# Designing a minibinder for a bacterial MaoC family dehydratase

The target is a bacterial MaoC family dehydratase.

Target sequence: MTRFLNQIAVGDSDEFRKTLTETDVVLFAGLSGDNNPMHIDEEFASQTPFAGRIAHGMLTASLISTVIGTKLPGPGCIYMGQNLRFVKPVRIGDTVTARVTVLEVLLDKQRVKLLTECWVKGEVVLTGDALVWVPDQK

Starting binder: GEQEPIVRPPSDPNRFVRIRFREKDGNPEVTIEFPPDKDPDDDDDDPPPAFSHFDMLLALILASAALSAFASAFFQ

Predicted structure:
Amino acid sequence: MTRFLNQIAVGDSDEFRKTLTETDVVLFAGLSGDNNPMHIDEEFASQTPFAGRIAHGMLTASLISTVIGTKLPGPGCIYMGQNLRFVKPVRIGDTVTARVTVLEVLLDKQRVKLLTECWVKGEVVLTGDALVWVPDQK
Amino acid sequence: GEQEPIVRPPSDPNRFVRIRFREKDGNPEVTIEFPPDKDPDDDDDDPPPAFSHFDMLLALILASAALSAFASAFFQ
Repeated sequence: MTRFLNQIAVGDSDEFRKTLTETDVVLFAGLSGDNNPMHIDEEFASQTPFAGRIAHGMLTASLISTVIGTKLPGPGCIYMGQNLRFVKPVRIGDTVTARVTVLEVLLDKQRVKLLTECWVKGEVVLTGDALVWVPDQK
Repeated sequence: GEQEPIVRPPSDPNRFVRIRFREKDGNPEVTIEFPPDKDPDDDDDDPPPAFSHFDMLLALILASAALSAFASAFFQ
């Protein structure tokens, strides 16, 4: 569902939830070429401060794009920027909730600023903001 | 260069997707910008170039190895 600029208000929120699987991590490693052993080699990863494999930070971040592009604002909006701060590692088997909240609507500029977060077990693991262009209703 | 263009042949050096890595409060931070074809100070209502959602995914894909190396230095 597409939301036009006049259908978006500060405080509007939407989310997408997904359990990250080993298959997701292996596919992302293949797709991205990011074969860092911290993501794919449990023996190596167990010897790091993470004490086991962690999901690629960018795989987790991709769930934010799912919310923005398919839910809020939804199809028709255009990314202009994204800031990402990686607060905690995400592990295979974690259920990630990607959440988007409208911070600011710039009517004169057709821009919306969004708080973008990922949560695992009630804790923020990824935070940041996005700036998107949103169409006006014609 | 430090970031690869994802979407378009450059006739203008400001037409790249820009990806920057920094640390803030002990955490890795990444900024991804999709510069418009126009002067960034123009502040007009024209839509930016199409494909920004796929461009975002491509930026995440291309930067993943760099982030993995950067993040392991900061998650200690």

Every structure and binding outcome here is a computer prediction rather than a measurement.

## 1. S52T and A69G

Our template, the best binder so far, is the starting design. How would you rate substitutions S52T and A69G in it?

Result: Neutral for predicted binding, most likely. The template stays.

Loop residue S52 rests against target I78 and Y79, hydrogen-bonding to the latter's backbone. Threonine only grazes target C77 and Y79, but new contacts may compensate, including a backbone hydrogen bond from binder F51 to Y79. Helix position 69 brushes target N36 either way.

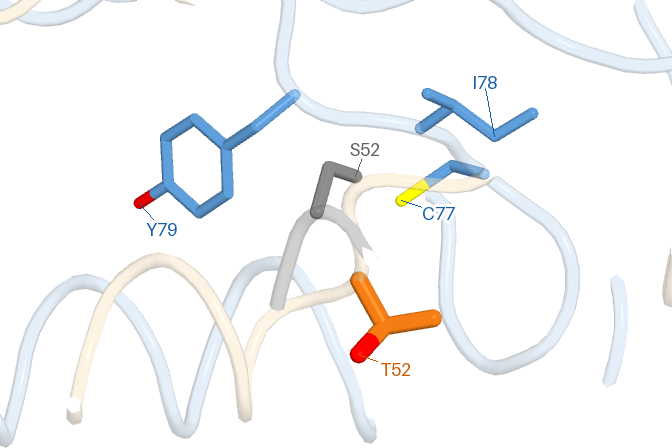
S52T, with the old side chain gray, the new one orange, and target C77, I78 and Y79 blue. Each close-up shows one of several predicted models, with close polar atoms joined by dashes; only those that persist from model to model count as bonds in the text.

## 2. S52T and S68D

Does pairing S52T with S68D hurt or help binding?

Result: It helps, the model predicts. This mutant becomes the template.

On the helix, S68 hydrogen-bonds to target D34 and H39. Aspartate keeps the H39 bond and may suit histidine well enough to offset the like charge of D34. T52 again loosens its contacts while binder F51 bonds to target Y79. Comparison with the first mutant points toward S68D without isolating it.

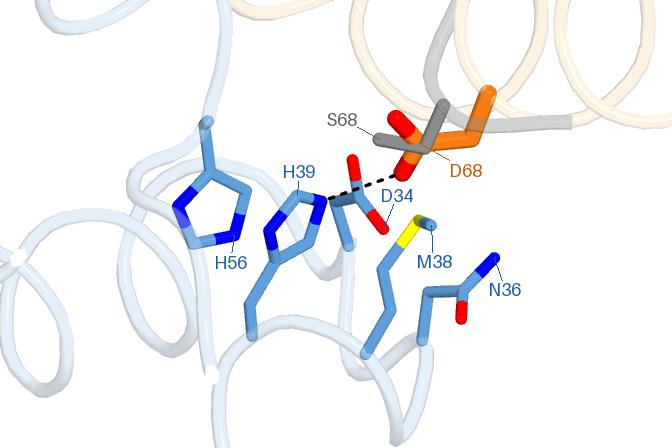
S68D beside target D34, N36 and H39.

## 3. F34V and D68S

Do F34V and D68S make a better or a worse binder?

Result: A far worse one, by prediction. Neither is kept.

Strand residue F34 lies against target Y79 and M80, while binder D68 bonds to target H39. The mutant cannot be placed reliably, so its contacts are unknown. Earlier designs tolerate S68, which casts suspicion on losing the large ring.

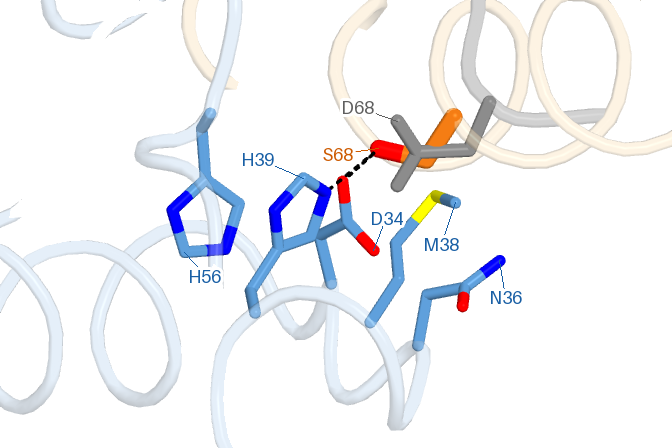
D68S near target D34, N36 and H39.

## 4. D46G

Is binding increased, decreased or unchanged by D46G?

Result: Essentially unchanged in the model. The template keeps D46.

This loop aspartate has no lasting target partner, and glycine merely skims target W133, so the side chain seems to contribute little.

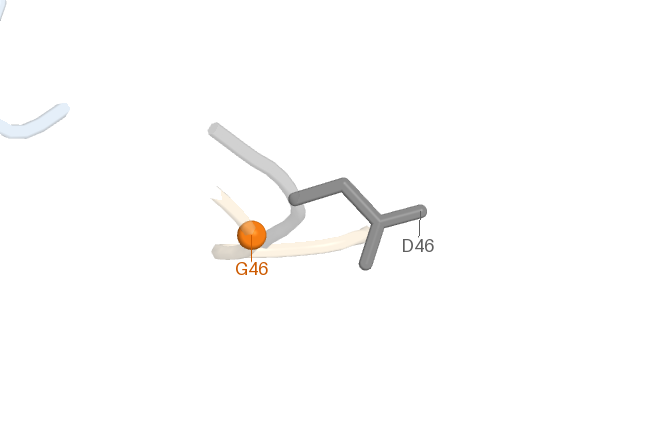
D46G, with no target residue close enough to draw.

## 5. L57Y and L60T

Is the mutant with L57Y and L60T a poorer binder than the template?

Result: Yes, it is predicted to be much poorer, and is dropped.

On the helix, L60 nestles against target M58, A61 and S62, whereas L57 hardly reaches S62. No dependable complex emerges for the mutant. Shorter, more polar threonine may cover that patch badly, although the bulky tyrosine could also contribute.

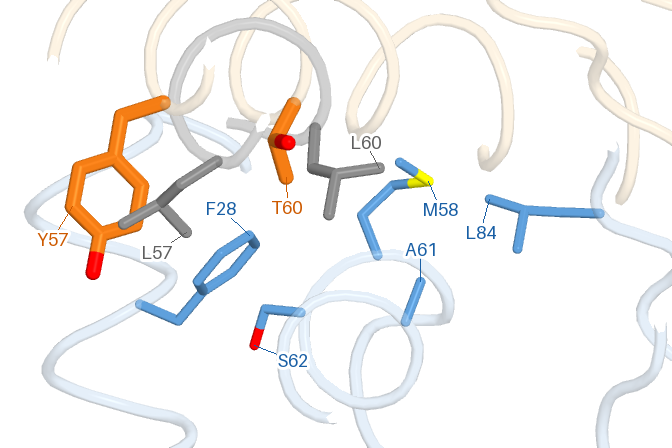
L60T and L57Y among target F28, M58, A61, S62 and L84.

## 6. L67P

If we make L67P, do we lose affinity?

Result: Yes, computed affinity falls. The template stays.

Binder L67 meets the hydrophobic side chains of target M58 and F86. The mutant's placement is uncertain, but proline lacks the backbone NH that a helix needs, so it plausibly distorts this segment.

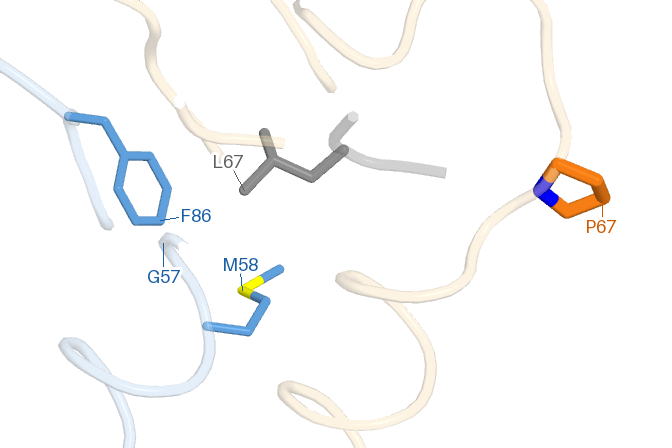
L67P laid onto the earlier design's pose, near target G57, M58 and F86.

## 7. I32L and S64A

How would you rate I32L together with S64A?

Result: Very harmful to predicted binding. Both are discarded.

Strand residue I32 pairs its backbone with target Q82. Helix residue S64 sits against target F28 and M58 and hydrogen-bonds to target D34. Alanine lacks that hydroxyl, and leucine favors strands less than isoleucine does. Either could matter, and the mutant gives no trustworthy arrangement to inspect.

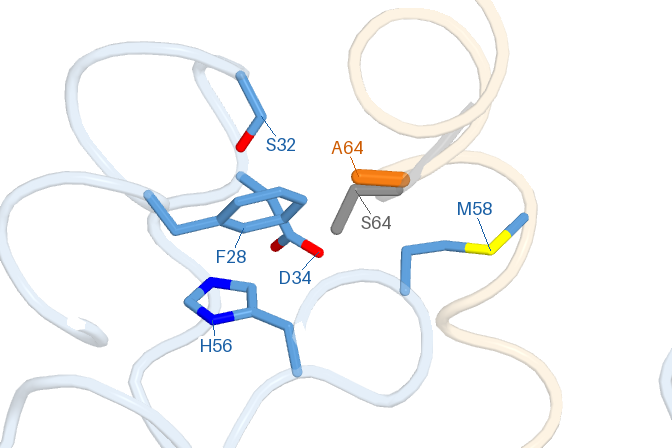
S64A amid target F28, D34 and M58.

## 8. P35L

Does P35L hurt or help?

Result: It helps modelled binding, and joins the template.

Neither residue holds a contact with the target, so contacts do not explain the gain. Perhaps removing proline relaxes the binder strand beside F34.

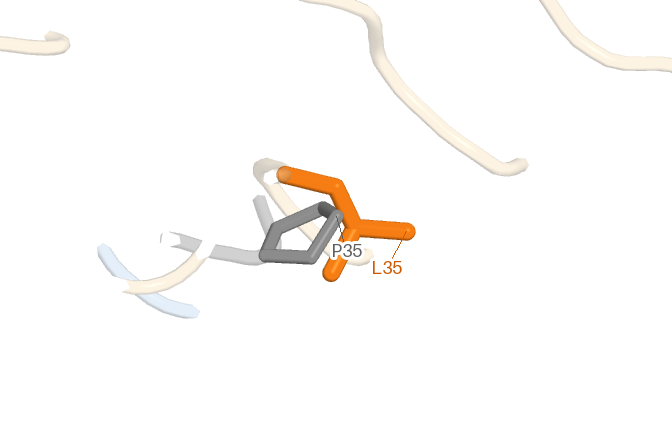
P35L, with no target residue near enough to show.

## 9. D39F and F70W

Would you expect a better or a worse binder from D39F and F70W?

Result: A worse one, in the prediction. Neither carries forward.

Unlike aspartate, phenylalanine at loop position 39 leans on target M80 and R111. Helix position 70 engages nothing on the target before or after. Binder K24 now lies near the similarly charged target R85, a possible cost, but the cause remains unclear.

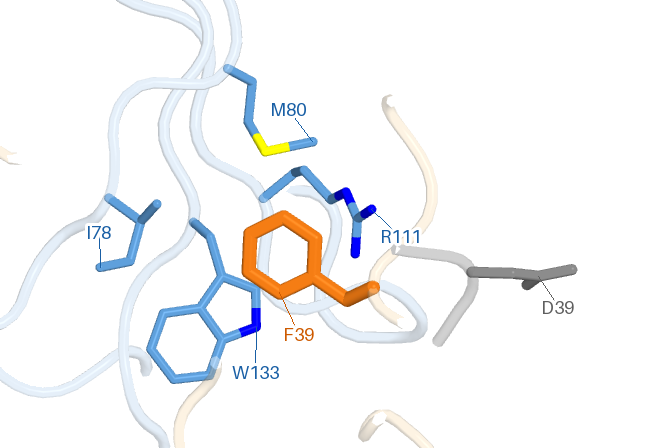
D39F beside target I78, M80, R111 and W133.

## 10. L62Q and L67F

Do L62Q and L67F leave binding increased, decreased or unchanged?

Result: Increased, as computed. Both enter the template.

Binder F67 meets the same target M58 and F86 as leucine does, and its ring may fill that space better. Position 62 stays off the interface, where polar glutamine may suit solvent. Their contributions cannot be separated.

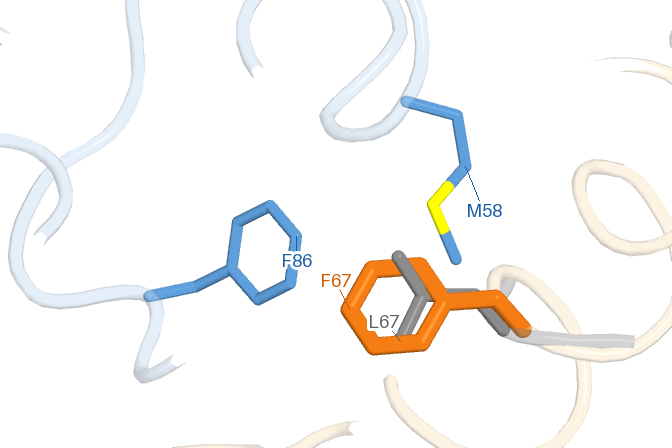
L67F against target M58 and F86.

## 11. N27S and F34E

Is the mutant carrying N27S and F34E a poorer binder?

Result: Yes, far poorer by prediction. The template stands.

Binder position 27 touches target R85 with either side chain. Glutamate at 34, however, gives up the ring's packing with target Y79 and M80 and the backbone bond to M80. A charge on this nonpolar patch is the likelier culprit.

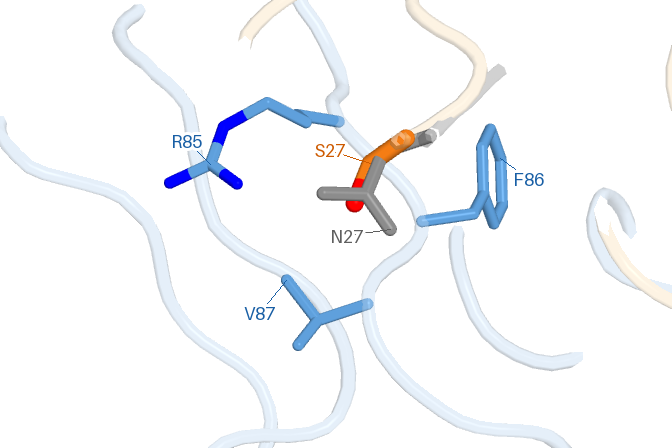
N27S near target R85, F86 and V87.

## 12. F75V

Does F75V cost us affinity?

Result: No, predicted affinity is about the same. The template retains F75.

Both side chains reach target F50 from the binder's tail, suggesting that a smaller hydrophobic group suffices here.

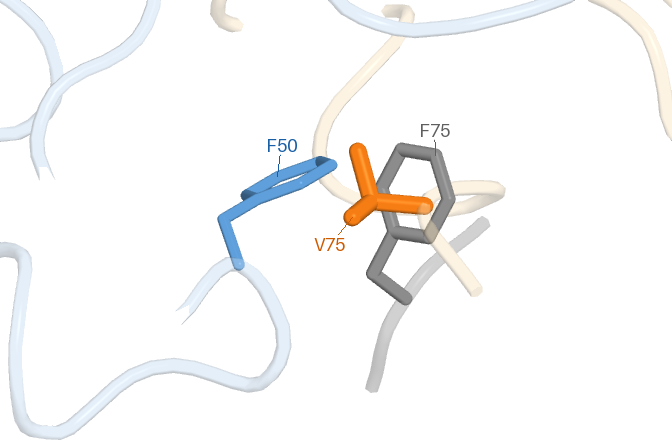
F75V next to target F50.

## 13. I32N and D41S

How do you rate the substitutions I32N and D41S?

Result: Strongly harmful to modelled binding. Neither is adopted.

In the template, I32 pairs with the backbone of target Q82, while loop residue D41 only brushes target Q110 and W133. The model cannot settle where the mutant sits. Asparagine, polar and a poor strand former, is the more plausible cause, though it is not tested alone.

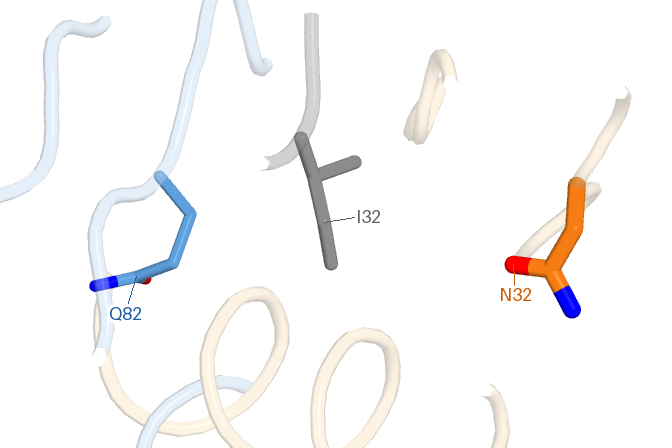
I32N laid onto the earlier design's pose, beside target Q82.

## 14. F34D and F51D

Do F34D and F51D hurt or help?

Result: They hurt predicted binding badly, and are dropped.

Binder D34 keeps the backbone bond to target M80 but loses the ring's packing. Binder D51 loses both packing and backbone bonding with target Y79. Two carboxylates probably make poor replacements for the rings around that tyrosine.

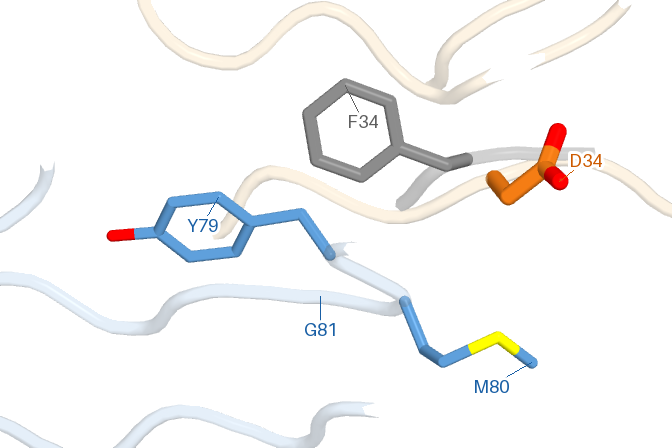
F34D beside target Y79, M80 and G81.

## 15. F34L and L57F

Do F34L and L57F give a better or a worse binder?

Result: A much worse one, the model predicts. The template is unchanged.

Binder F57 makes fuller contact with target S62, but L34 scarcely reaches target Y79 and M80 and loses its backbone bond. Hydrophobicity alone may be insufficient at 34, although harm from F57 cannot be excluded.

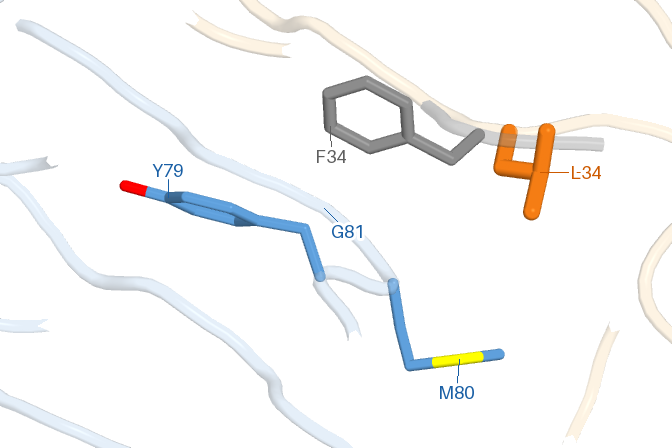
F34L near target Y79, M80 and G81.

## 16. D37I and P40V

With D37I and P40V, does binding rise, fall or hold?

Result: It roughly holds, as computed. The template stays.

The binder loop loses a salt bridge from D37 to target R111 and the contact of P40 with target W133. Neither replacement finds a partner, so these contacts appear dispensable.

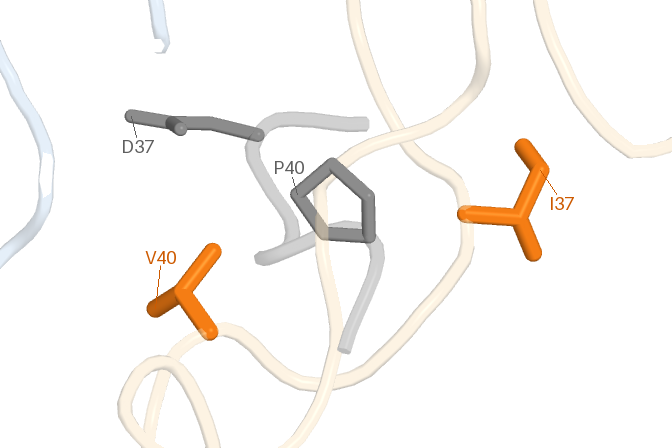
P40V and D37I, with the old binder laid onto the new pose and no target residue close enough to draw.

## 17. F51V

Is the F51V mutant a poorer binder than the template?

Result: Yes, it is predicted to be poorer. F51 stays.

Valine preserves the backbone hydrogen bond to target Y79 but no longer packs against it. This single substitution suggests that the ring contributes something the backbone cannot.

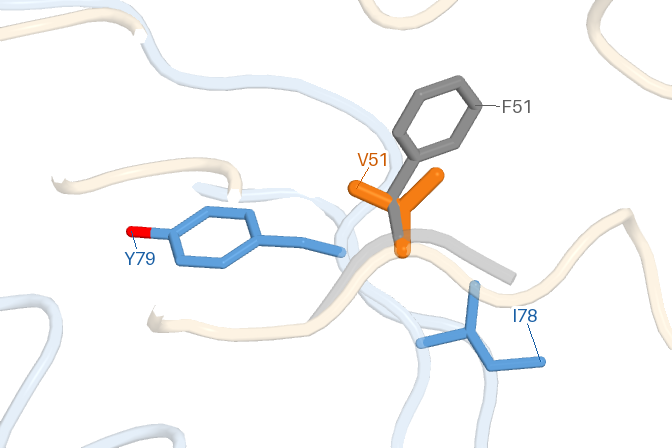
F51V beside target I78 and Y79.

## 18. P5V and N27L

If we make P5V and N27L, do we lose affinity?

Result: No, we gain predicted affinity. Both are kept.

Leucine at 27 retains the contact with target R85 and adds target V87, a natural hydrophobic partner. Along the same strand, binder I32 and F34 gain packing with target Q82 and G81, respectively. Position 5 has no steady target contact, but replacing proline may stabilize its strand, so either substitution could contribute.

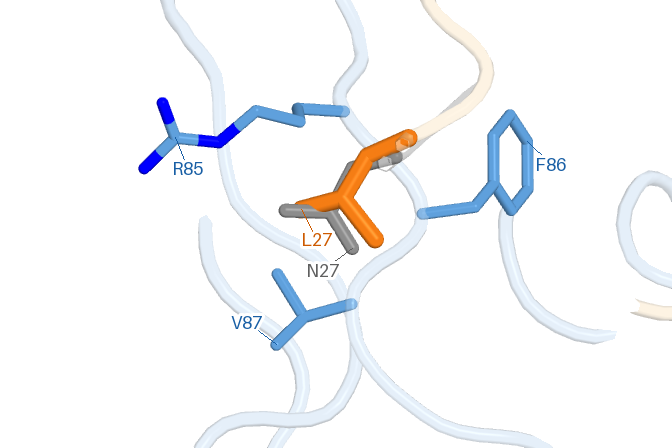
N27L alongside target R85, F86 and V87.

## What does this target want from a binder?

The best design carries P5V, N27L, P35L, S52T, L62Q, L67F and S68D, and is predicted to bind far better than the start.

Final binder: GEQEVIVRPPSDPNRFVRIRFREKDGLPEVTIEFLPDKDPDDDDDDPPPAFTHFDMLLALIQASAAFDAFASAFFQ

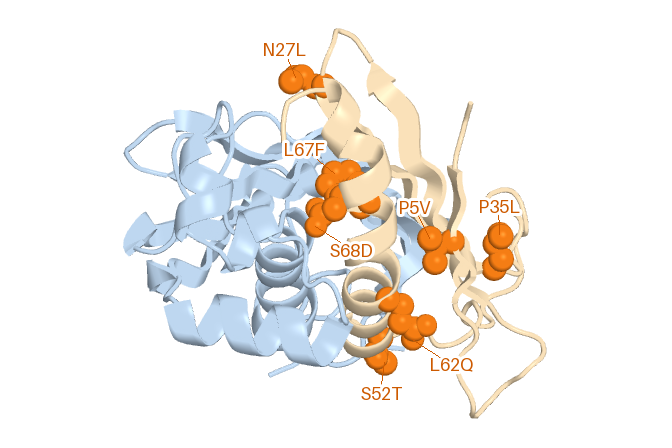
The final complex, target pale blue and binder pale orange, with side chains that differ from the start as orange spheres.

The predictions favor a binder strand whose positions 28, 30, 32 and 34 pair through the backbone with target F86, L84, Q82 and M80. They favor keeping isoleucine at 32 and phenylalanine at 34: every mutant replacing either fares far worse, though each carries a second substitution. Nearby, F51 is preferred at target Y79, leucine outperforms proline at 35, and leucine at 27 accompanies a gain.

On the binder helix, the predictions favor hydrophobic L60 and F67 around target M58, with polar S64 and D68 hydrogen-bonding to target D34 and H39, respectively. Binder M56 and I61, and loop residues P47 and P48, supply further packing that these mutants leave untested.

Binder loop positions 37, 40, 46 and 75 tolerate the substitutions tried. The predictions argue against proline within the helix, smaller or charged replacements for the rings at 34 and 51, and, more tentatively, polar side chains at 32 or 60 and loss of the hydroxyl at 64.